User: Which surface does the binder cover? The target is an NlpC/P60 domain-containing protein from Actinomycetes: MPATPRTLRTCALALAGLGLSASTLTALPAAAADGDPGSATTTTTATKTTTKTTTKRTAKRTAARRVSSRVLSARDIAMRQRGDAYAYGAAGPHRFDCSGLIRYSYARAGFDVPRTSRAQAGHTRRIAKKNMRAGDLMFFYGSGGVYHAGIFLRWSKGHALMLHSPGSGQRVRISAPWTSQWFGGTLRRR

The starting design is this 65-residue minibinder: MELEEKLEELEEELKEISKEFKEFLAKNPDFDNDDPRFDNSEVYKRFSELYEEYNELMDEYLEDE

Modelled complex:
Amino acid sequence: MPATPRTLRTCALALAGLGLSASTLTALPAAAADGDPGSATTTTTATKTTTKTTTKRTAKRTAARRVSSRVLSARDIAMRQRGDAYAYGAAGPHRFDCSGLIRYSYARAGFDVPRTSRAQAGHTRRIAKKNMRAGDLMFFYGSGGVYHAGIFLRWSKGHALMLHSPGSGQRVRISAPWTSQWFGGTLRRR
Amino acid sequence: MELEEKLEELEEELKEISKEFKEFLAKNPDFDNDDPRFDNSEVYKRFSELYEEYNELMDEYLEDE
């Protein structure tokens, strides 16, 4: 039998198209006062460069904090799904497979994450286990690639506790992994 | 002590079942672990039962945090 991999056509139709059409690109005009440059052109240039660099670094940190807050919001949304049953192919609001729980929760926090665990792994930035923070994702793998995913919560007595939808007959819950064969992925900025 | 020993025992059993599952998949490359036939498989039923017990004992073990 020519079996197609399970990645085929399960949910390519789930365009959670929440038409967010807010394109507000407002270029701030640089209101430069015409000062006399003869006294300290280098100082003025250095001051302007330093101020511009500091402002850009501050804006970058603000954006990173906003992403981190969204990651924690996604984790909180997913935590509210505890007790919901597993269902293959489901992505909410009351039934979930492993990647469906992630898809549902992270989309509601403003992330455009893909549907399958394999695609989610490729979508996130890989991070070392020691750098995992709450809301980062755990991807379980075998010889066939990624087959399961969970949401990292914290280390507890050497175990990486996660929120996940474990499988048929089970419910969304907090668990320790049954294997060390997993890797981390994050949606957070560097 | 007794709890930690039981957890270690369950971890070893889960490791063995995971090995059986990987061997099963190697012999059945067209099998999808999300396939409903897998949900009724002996391998999954054993895994599911052991993992539920493991989760219950792990919850107890971590309670002191």

Advisor: It covers a patch of strands and loops, lying mainly with its third helix across the target's Trp178, His164, Arg173 and Lys157. Every structure and verdict on binding here comes from computation, with no measurement behind it. Each step is compared with the template, the best design so far.

User: What does the first step, M58I, do?

Advisor: Predicted affinity falls. The binder's Met58, in helix 3, rests against the target's His159 and Ala176, and with isoleucine no reliable pose emerges. A shorter, branched side chain may fit less easily than flexible methionine.

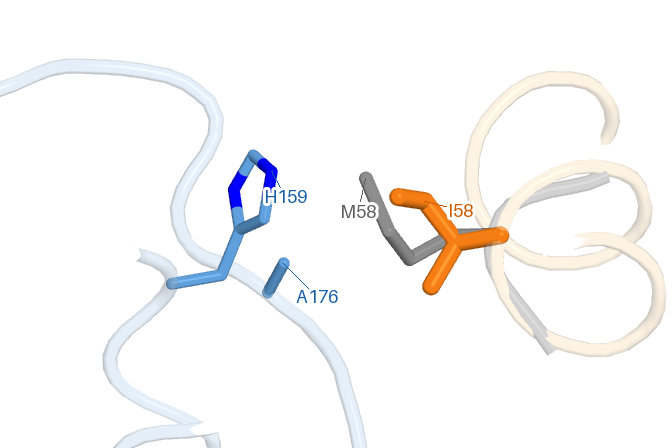
M58I overlaid on the earlier pose near His159 and Ala176, with the old side chain gray, the new one orange and target residues blue. Here and below, any dashes link polar atoms that lie close in one sampled model; a bond that most other predictions lack is treated as absent in the text.

User: And N33M+L50V?

Advisor: Predicted affinity rises, making this the template. The binder's loop residue Asn33 has no lasting contact, whereas methionine nestles against the target's Tyr147, His148 and Trp178. Position 50, in helix 3, makes no steady contact either way. The pose shifts, bringing the binder's Leu14 onto Trp178 and its Phe21 and Leu25 onto Tyr147. Methionine suits those rings, though neither mutation is tested alone.

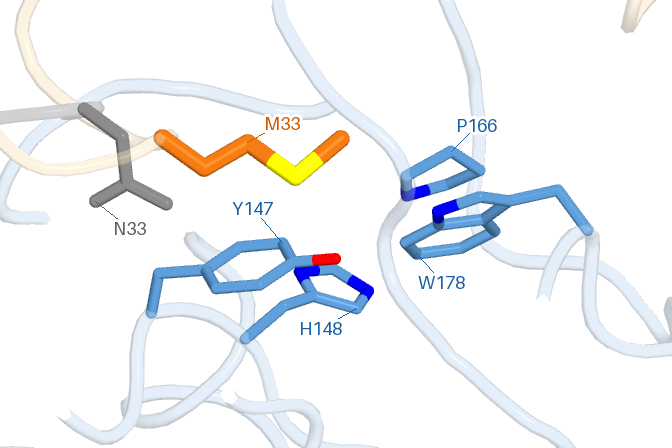
N33M with Tyr147, His148 and Trp178, the old binder overlaid on the new pose.

User: What about Y54F+N55F?

Advisor: It scores far below the template. In helix 3, the binder's Tyr54 only grazes the target, but Asn55 lies against the target's Arg173 and hydrogen-bonds to Ser175. Phenylalanine cannot make that bond, a possible reason why the pair yields no trustworthy pose.

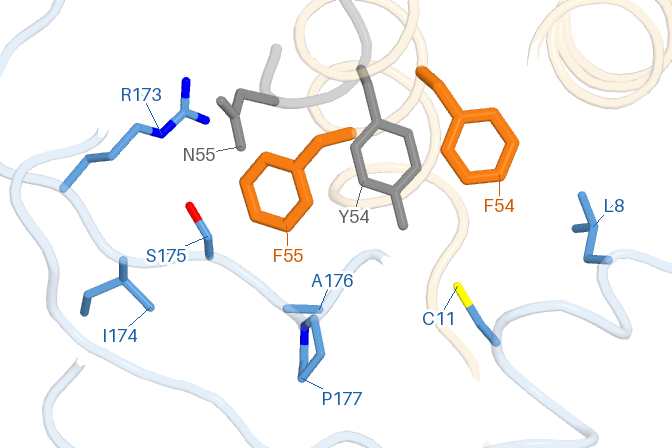
Y54F+N55F with target residues including Arg173, Ser175 and Ala176.

User: How does K15N+L25Y fare?

Advisor: It comes out behind in the prediction. In helix 1, Asn15 gains a hydrogen bond to the target's Thr179 that lysine lacks, and Tyr25 adds the target's Gly144 to leucine's contact with Tyr147. But the pose moves, parting the binder's Phe21 from Tyr147 and its Met33 from Trp178. Those losses may outweigh the gains.

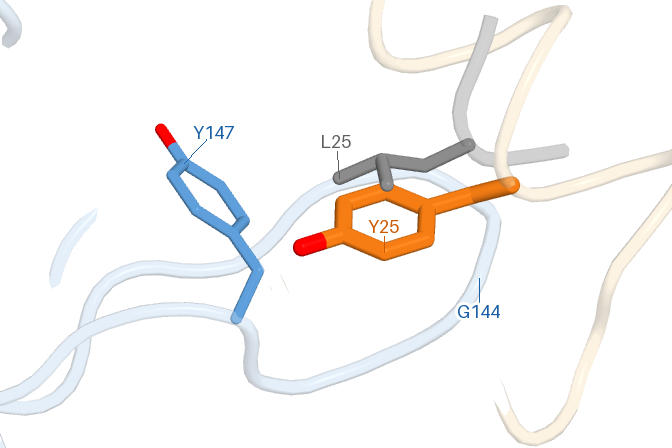
L25Y beside the target's Gly144 and Tyr147.

User: What happens with N55M+M58D?

Advisor: Predicted affinity decreases sharply, and the model cannot place the binder with confidence. Helix 3 gives up Asn55, which bonds to the target's Ser175, and puts a charge where Met58 leans on the target's His159. Either could be costly.

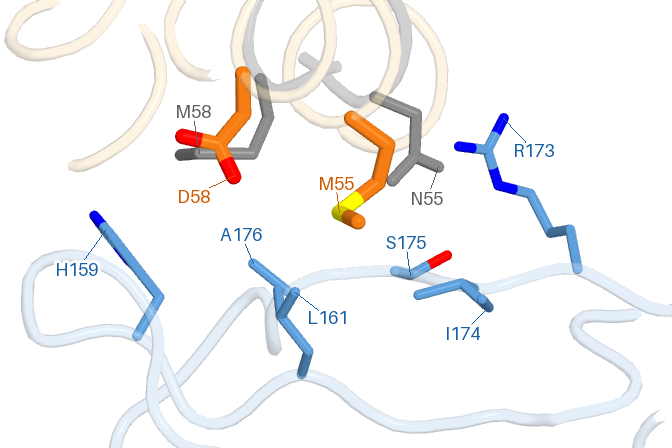
N55M+M58D overlaid on the earlier pose near His159, Arg173 and Ser175.

User: And L25F by itself?

Advisor: It is superior by the score and joins the template. Like leucine, this helix 1 phenylalanine meets the target's Tyr147, and ring against ring plausibly fits better. The binder's Phe21 also reaches the target's Trp178, while its Tyr44 settles on Gly167 and Ser168.

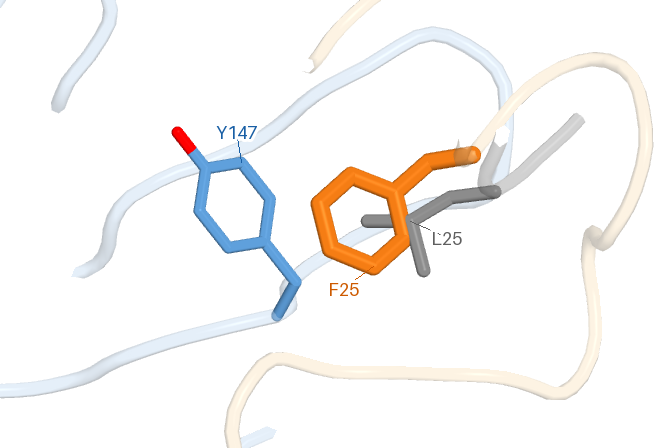
L25F beside the target's Tyr147.

User: What does F21R+D39K do?

Advisor: Predicted affinity falls steeply. The binder's Phe21, in helix 1, spans the target's Tyr147 and Trp178, and its Asp39, in helix 2, touches Ser168. With both positively charged, no dependable pose remains. Losing a ring from that aromatic cluster is a likely cause, though the lysine may contribute.

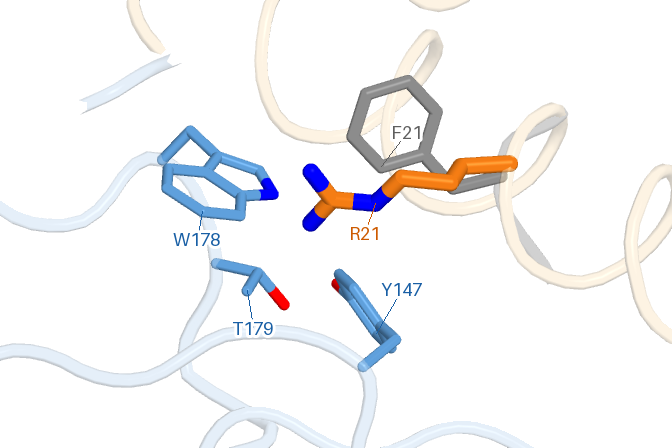
F21R overlaid on the earlier pose near Tyr147, Trp178 and Thr179.

User: How about D59E?

Advisor: This one scores below the template. Both acids form a salt bridge from helix 3 to the target's Arg173, and the binder's Asn55 even gains contacts with Ser175 and the Ala176 backbone. The contacts do not explain the decline.

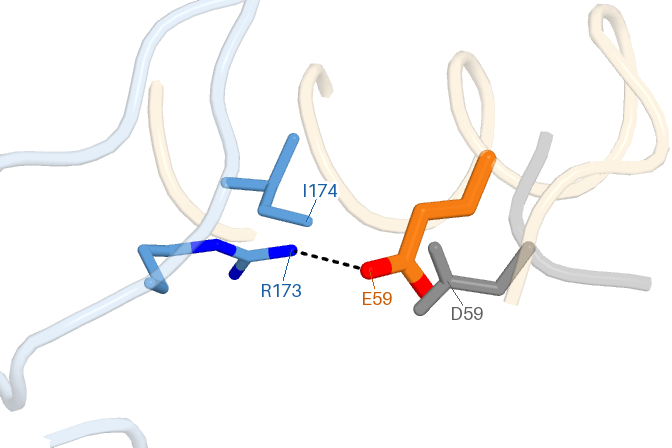
D59E with the target's Arg173 and Ile174.

User: And D34N?

Advisor: Predicted affinity decreases. The binder's loop residue Asp34 hydrogen-bonds to the target's Tyr86 and sits against Tyr88 and Asp97. Asparagine removes the like-charge pairing with Asp97, but the pose shifts and only the Tyr88 contact survives. The bonds to Tyr86 seem worth more than relief from repulsion.

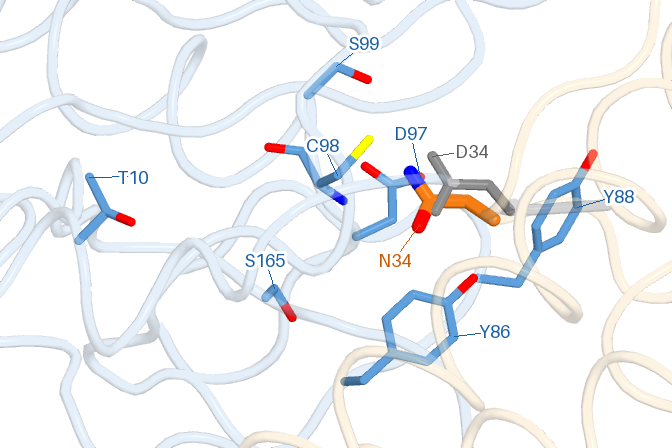
D34N with target residues including Tyr86, Tyr88 and Asp97.

User: What comes of Y51W+Y61L?

Advisor: It is far inferior by the score, with no credible pose. In helix 3, the binder's Tyr51 fits among the target's His164, Ser175 and Trp178 and bonds to the Ala176 backbone, while its Tyr61 lies along Lys157. Tryptophan may be too bulky and lacks the hydroxyl, but the leucine could also be responsible.

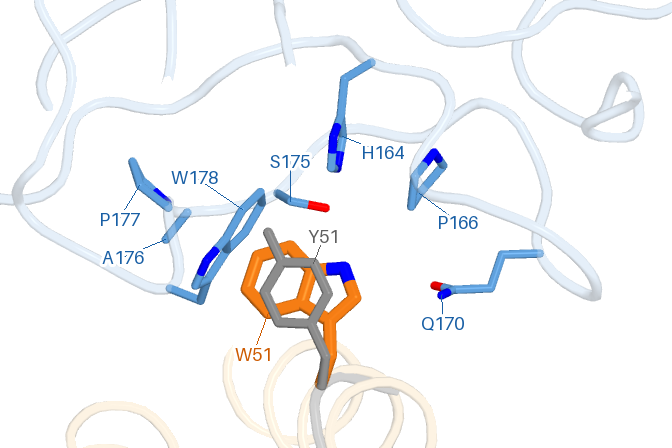
Y51W overlaid on the earlier pose near His164, Ser175, Ala176 and Trp178.

User: What about D39Q?

Advisor: Predicted affinity increases, and the mutation is kept. In helix 2, aspartate just rests on the target's Ser168. Glutamine also covers Tyr86 and Gly167, hydrogen-bonding to Tyr86 and the Ser168 backbone, so the longer, neutral amide appears to span this gap better. The binder's Ser48 gains a bond to the target's Gln170, although its Tyr44 lets go of Gly167 and Ser168.

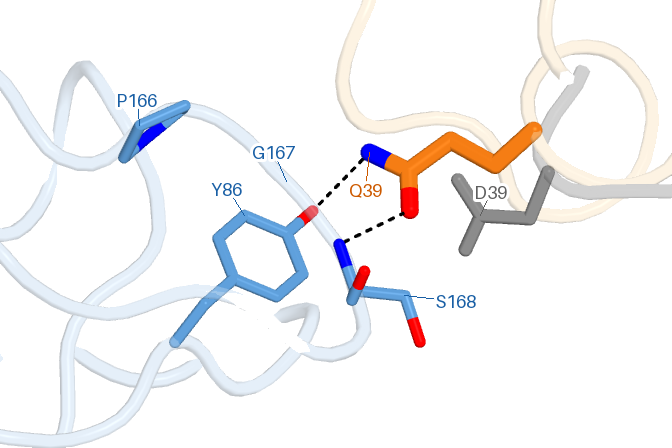
D39Q with the target's Tyr86, Gly167 and Ser168.

User: And F25Y+D35E?

Advisor: The pair comes out far behind in the prediction. Tyr25 keeps helix 1 on the target's Tyr147, and loop position 35 only brushes Tyr88 with either acid. The binder's Met58 gains the target's Ala176, but its Phe21 loses Trp178. Both variants carrying Tyr25 disturb Phe21, which casts suspicion on the hydroxyl, though each has a second mutation.

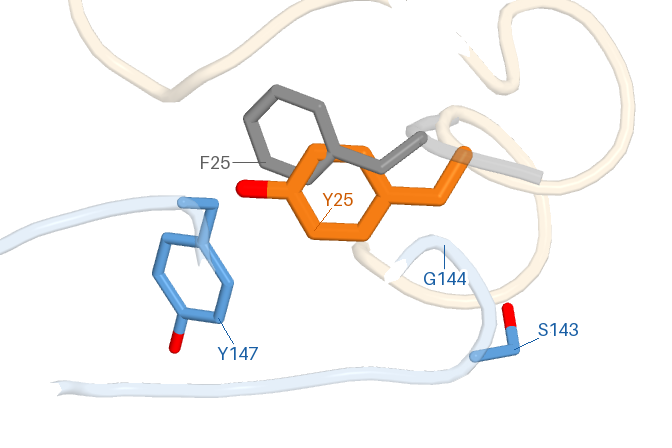
F25Y near the target's Ser143, Gly144 and Tyr147.

User: How does K22T+D34Y+L62Q do?

Advisor: It scores well below the template. Position 22, in helix 1, stays marginal. In the loop, Tyr34 bonds to the target's His148 and Tyr147 backbone but abandons Tyr86. In helix 3, Gln62 trades leucine's packing on the target's Ser156 and Lys157 for hydrogen bonds to Ser156. The binder's Phe21 also leaves Trp178, and its Gln39 loosens from Gly167 and Ser168. The new bonds apparently do not compensate.

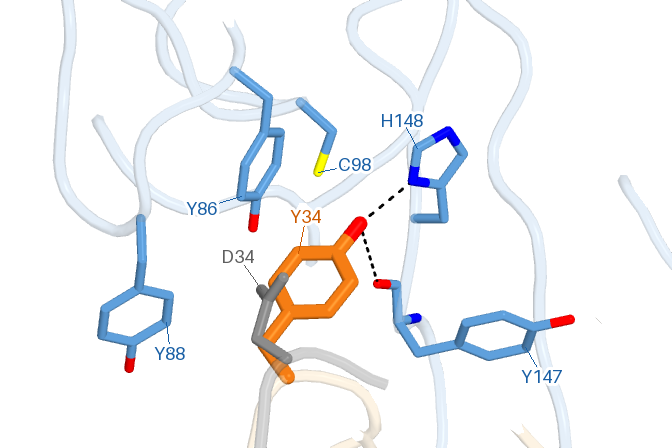
D34Y with Tyr86, Tyr88, Tyr147 and His148, the old binder overlaid on the new pose.

User: What does L14I do?

Advisor: Predicted affinity falls a long way. Isoleucine still touches the target's Trp178 from helix 1, but the binder's Phe21 loses that ring and its Ser48 loses the bond to Gln170. Branching next to the backbone may alter how the helix sits.

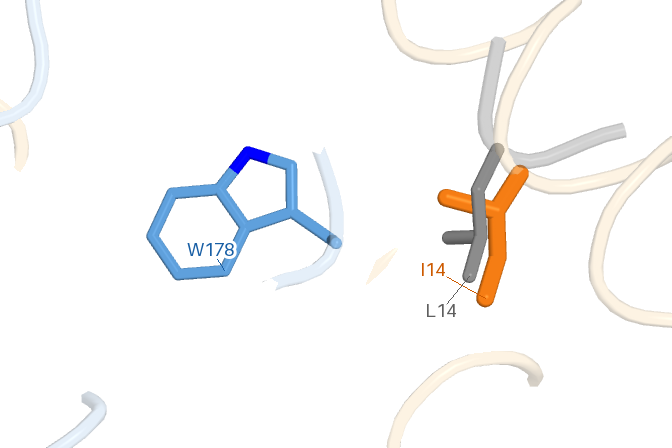
L14I beside the target's Trp178.

User: And E11D+F47L?

Advisor: By the score it is much inferior. The binder's Glu11, in helix 1, merely skims the target's His159, while its Phe47, in helix 3, presses on Trp178. Neither replacement holds a contact, and the pose shifts. The missing ring is the likelier cause, although it is not isolated.

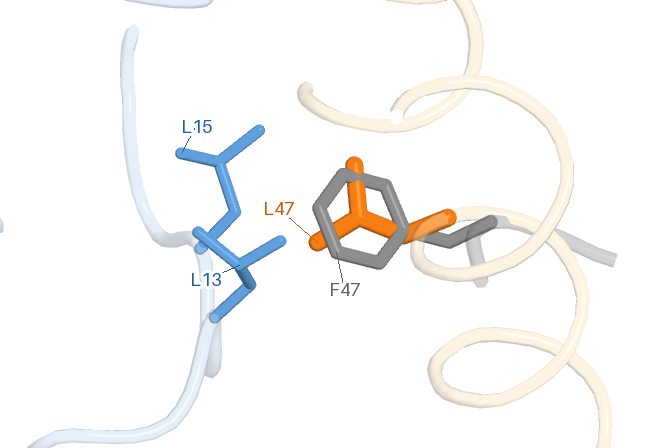
F47L with the target's Leu13 and Leu15, the old binder overlaid on the new pose.

User: What about K22V+Q39T?

Advisor: Predicted affinity decreases greatly. Val22 brings helix 1 against the target's Gly142, and the binder's Tyr44 regains a bond to the Ser168 backbone. However, Thr39 in helix 2 hardly reaches Ser168 and loses glutamine's hold on Tyr86 and Gly167. It is probably too short.

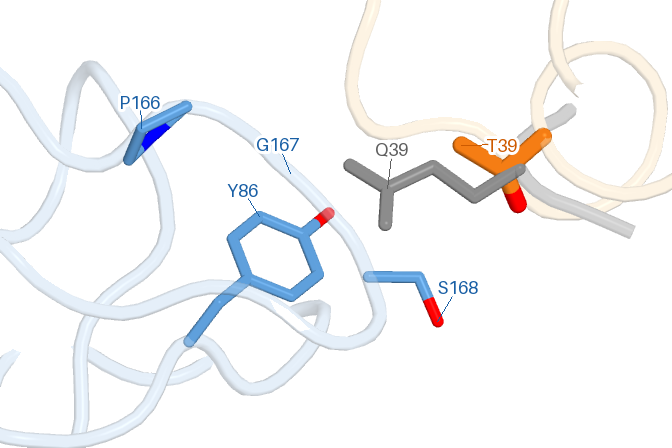
Q39T near the target's Tyr86, Gly167 and Ser168.

User: And S18N+D35H+D64M?

Advisor: It comes out ahead in the prediction and becomes the template. In helix 1, where serine scarcely reaches the target, Asn18 lies against Trp178 and hydrogen-bonds to Thr179 and Gln181. Near the binder's end, Met64 meets the target's nonpolar Leu161 and Ile174, where aspartate makes little contact. Loop position 35 still only brushes Tyr88. The binder's Tyr44 returns to Gly167 and Ser168, while its Gln39 and Ser48 lose their bonds to Tyr86 and Gln170. Asn18 and Met64 both look useful, but their shares cannot be separated.

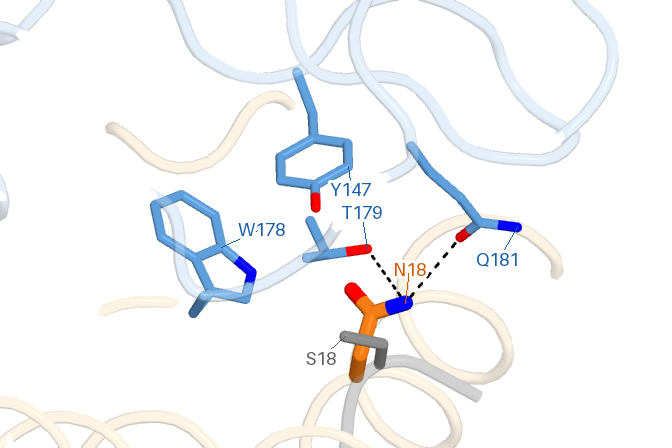
S18N with the target's Trp178, Thr179 and Gln181.

User: Which design is best overall?

Advisor: That last template, carrying S18N+L25F+N33M+D35H+D39Q+L50V+D64M. It scores far above the start and has a confidently predicted interface: MELEEKLEELEEELKEINKEFKEFFAKNPDFDMDHPRFQNSEVYKRFSEVYEEYNELMDEYLEME

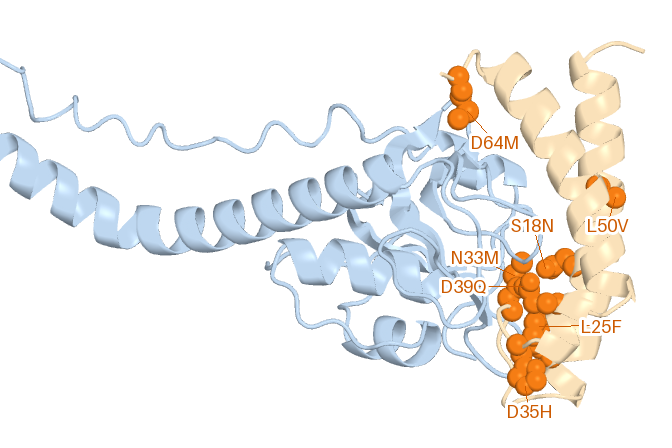
The final complex, with the target pale blue, the binder pale orange and side chains that differ from the start as orange spheres.

User: So what does this target want from a binder?

Advisor: The predictions favor nonpolar cover for the target's Tyr147 and Trp178, supplied by the binder's Leu14, Phe21, Phe25, Met33 and Phe47. Along helix 3, they favor Tyr51 by the target's His164, Asn55 bonding to Ser175, Met58 on His159 and the shorter acid, Asp59, opposite Arg173. The binder's Tyr61, Leu62 and Met64 cover the target's Lys157, Leu161 and Ile174.

Polar positions seem to need the right reach: Asp34 to the target's Tyr86, Gln39 and Tyr44 to Gly167 and Ser168, and Asn18 to Thr179 and Gln181.

Single mutations argue against isoleucine at binder positions 14 and 58, asparagine at 34 and glutamate at 59. Combined mutations suggest, less firmly, avoiding tyrosine at 25, a short side chain at 39, and replacements for Phe21, Phe47, Tyr51 or Asn55. Above all, the predictions favor keeping the aromatic cluster intact, since variants that pull Phe21 away from it score lower even when they add hydrogen bonds.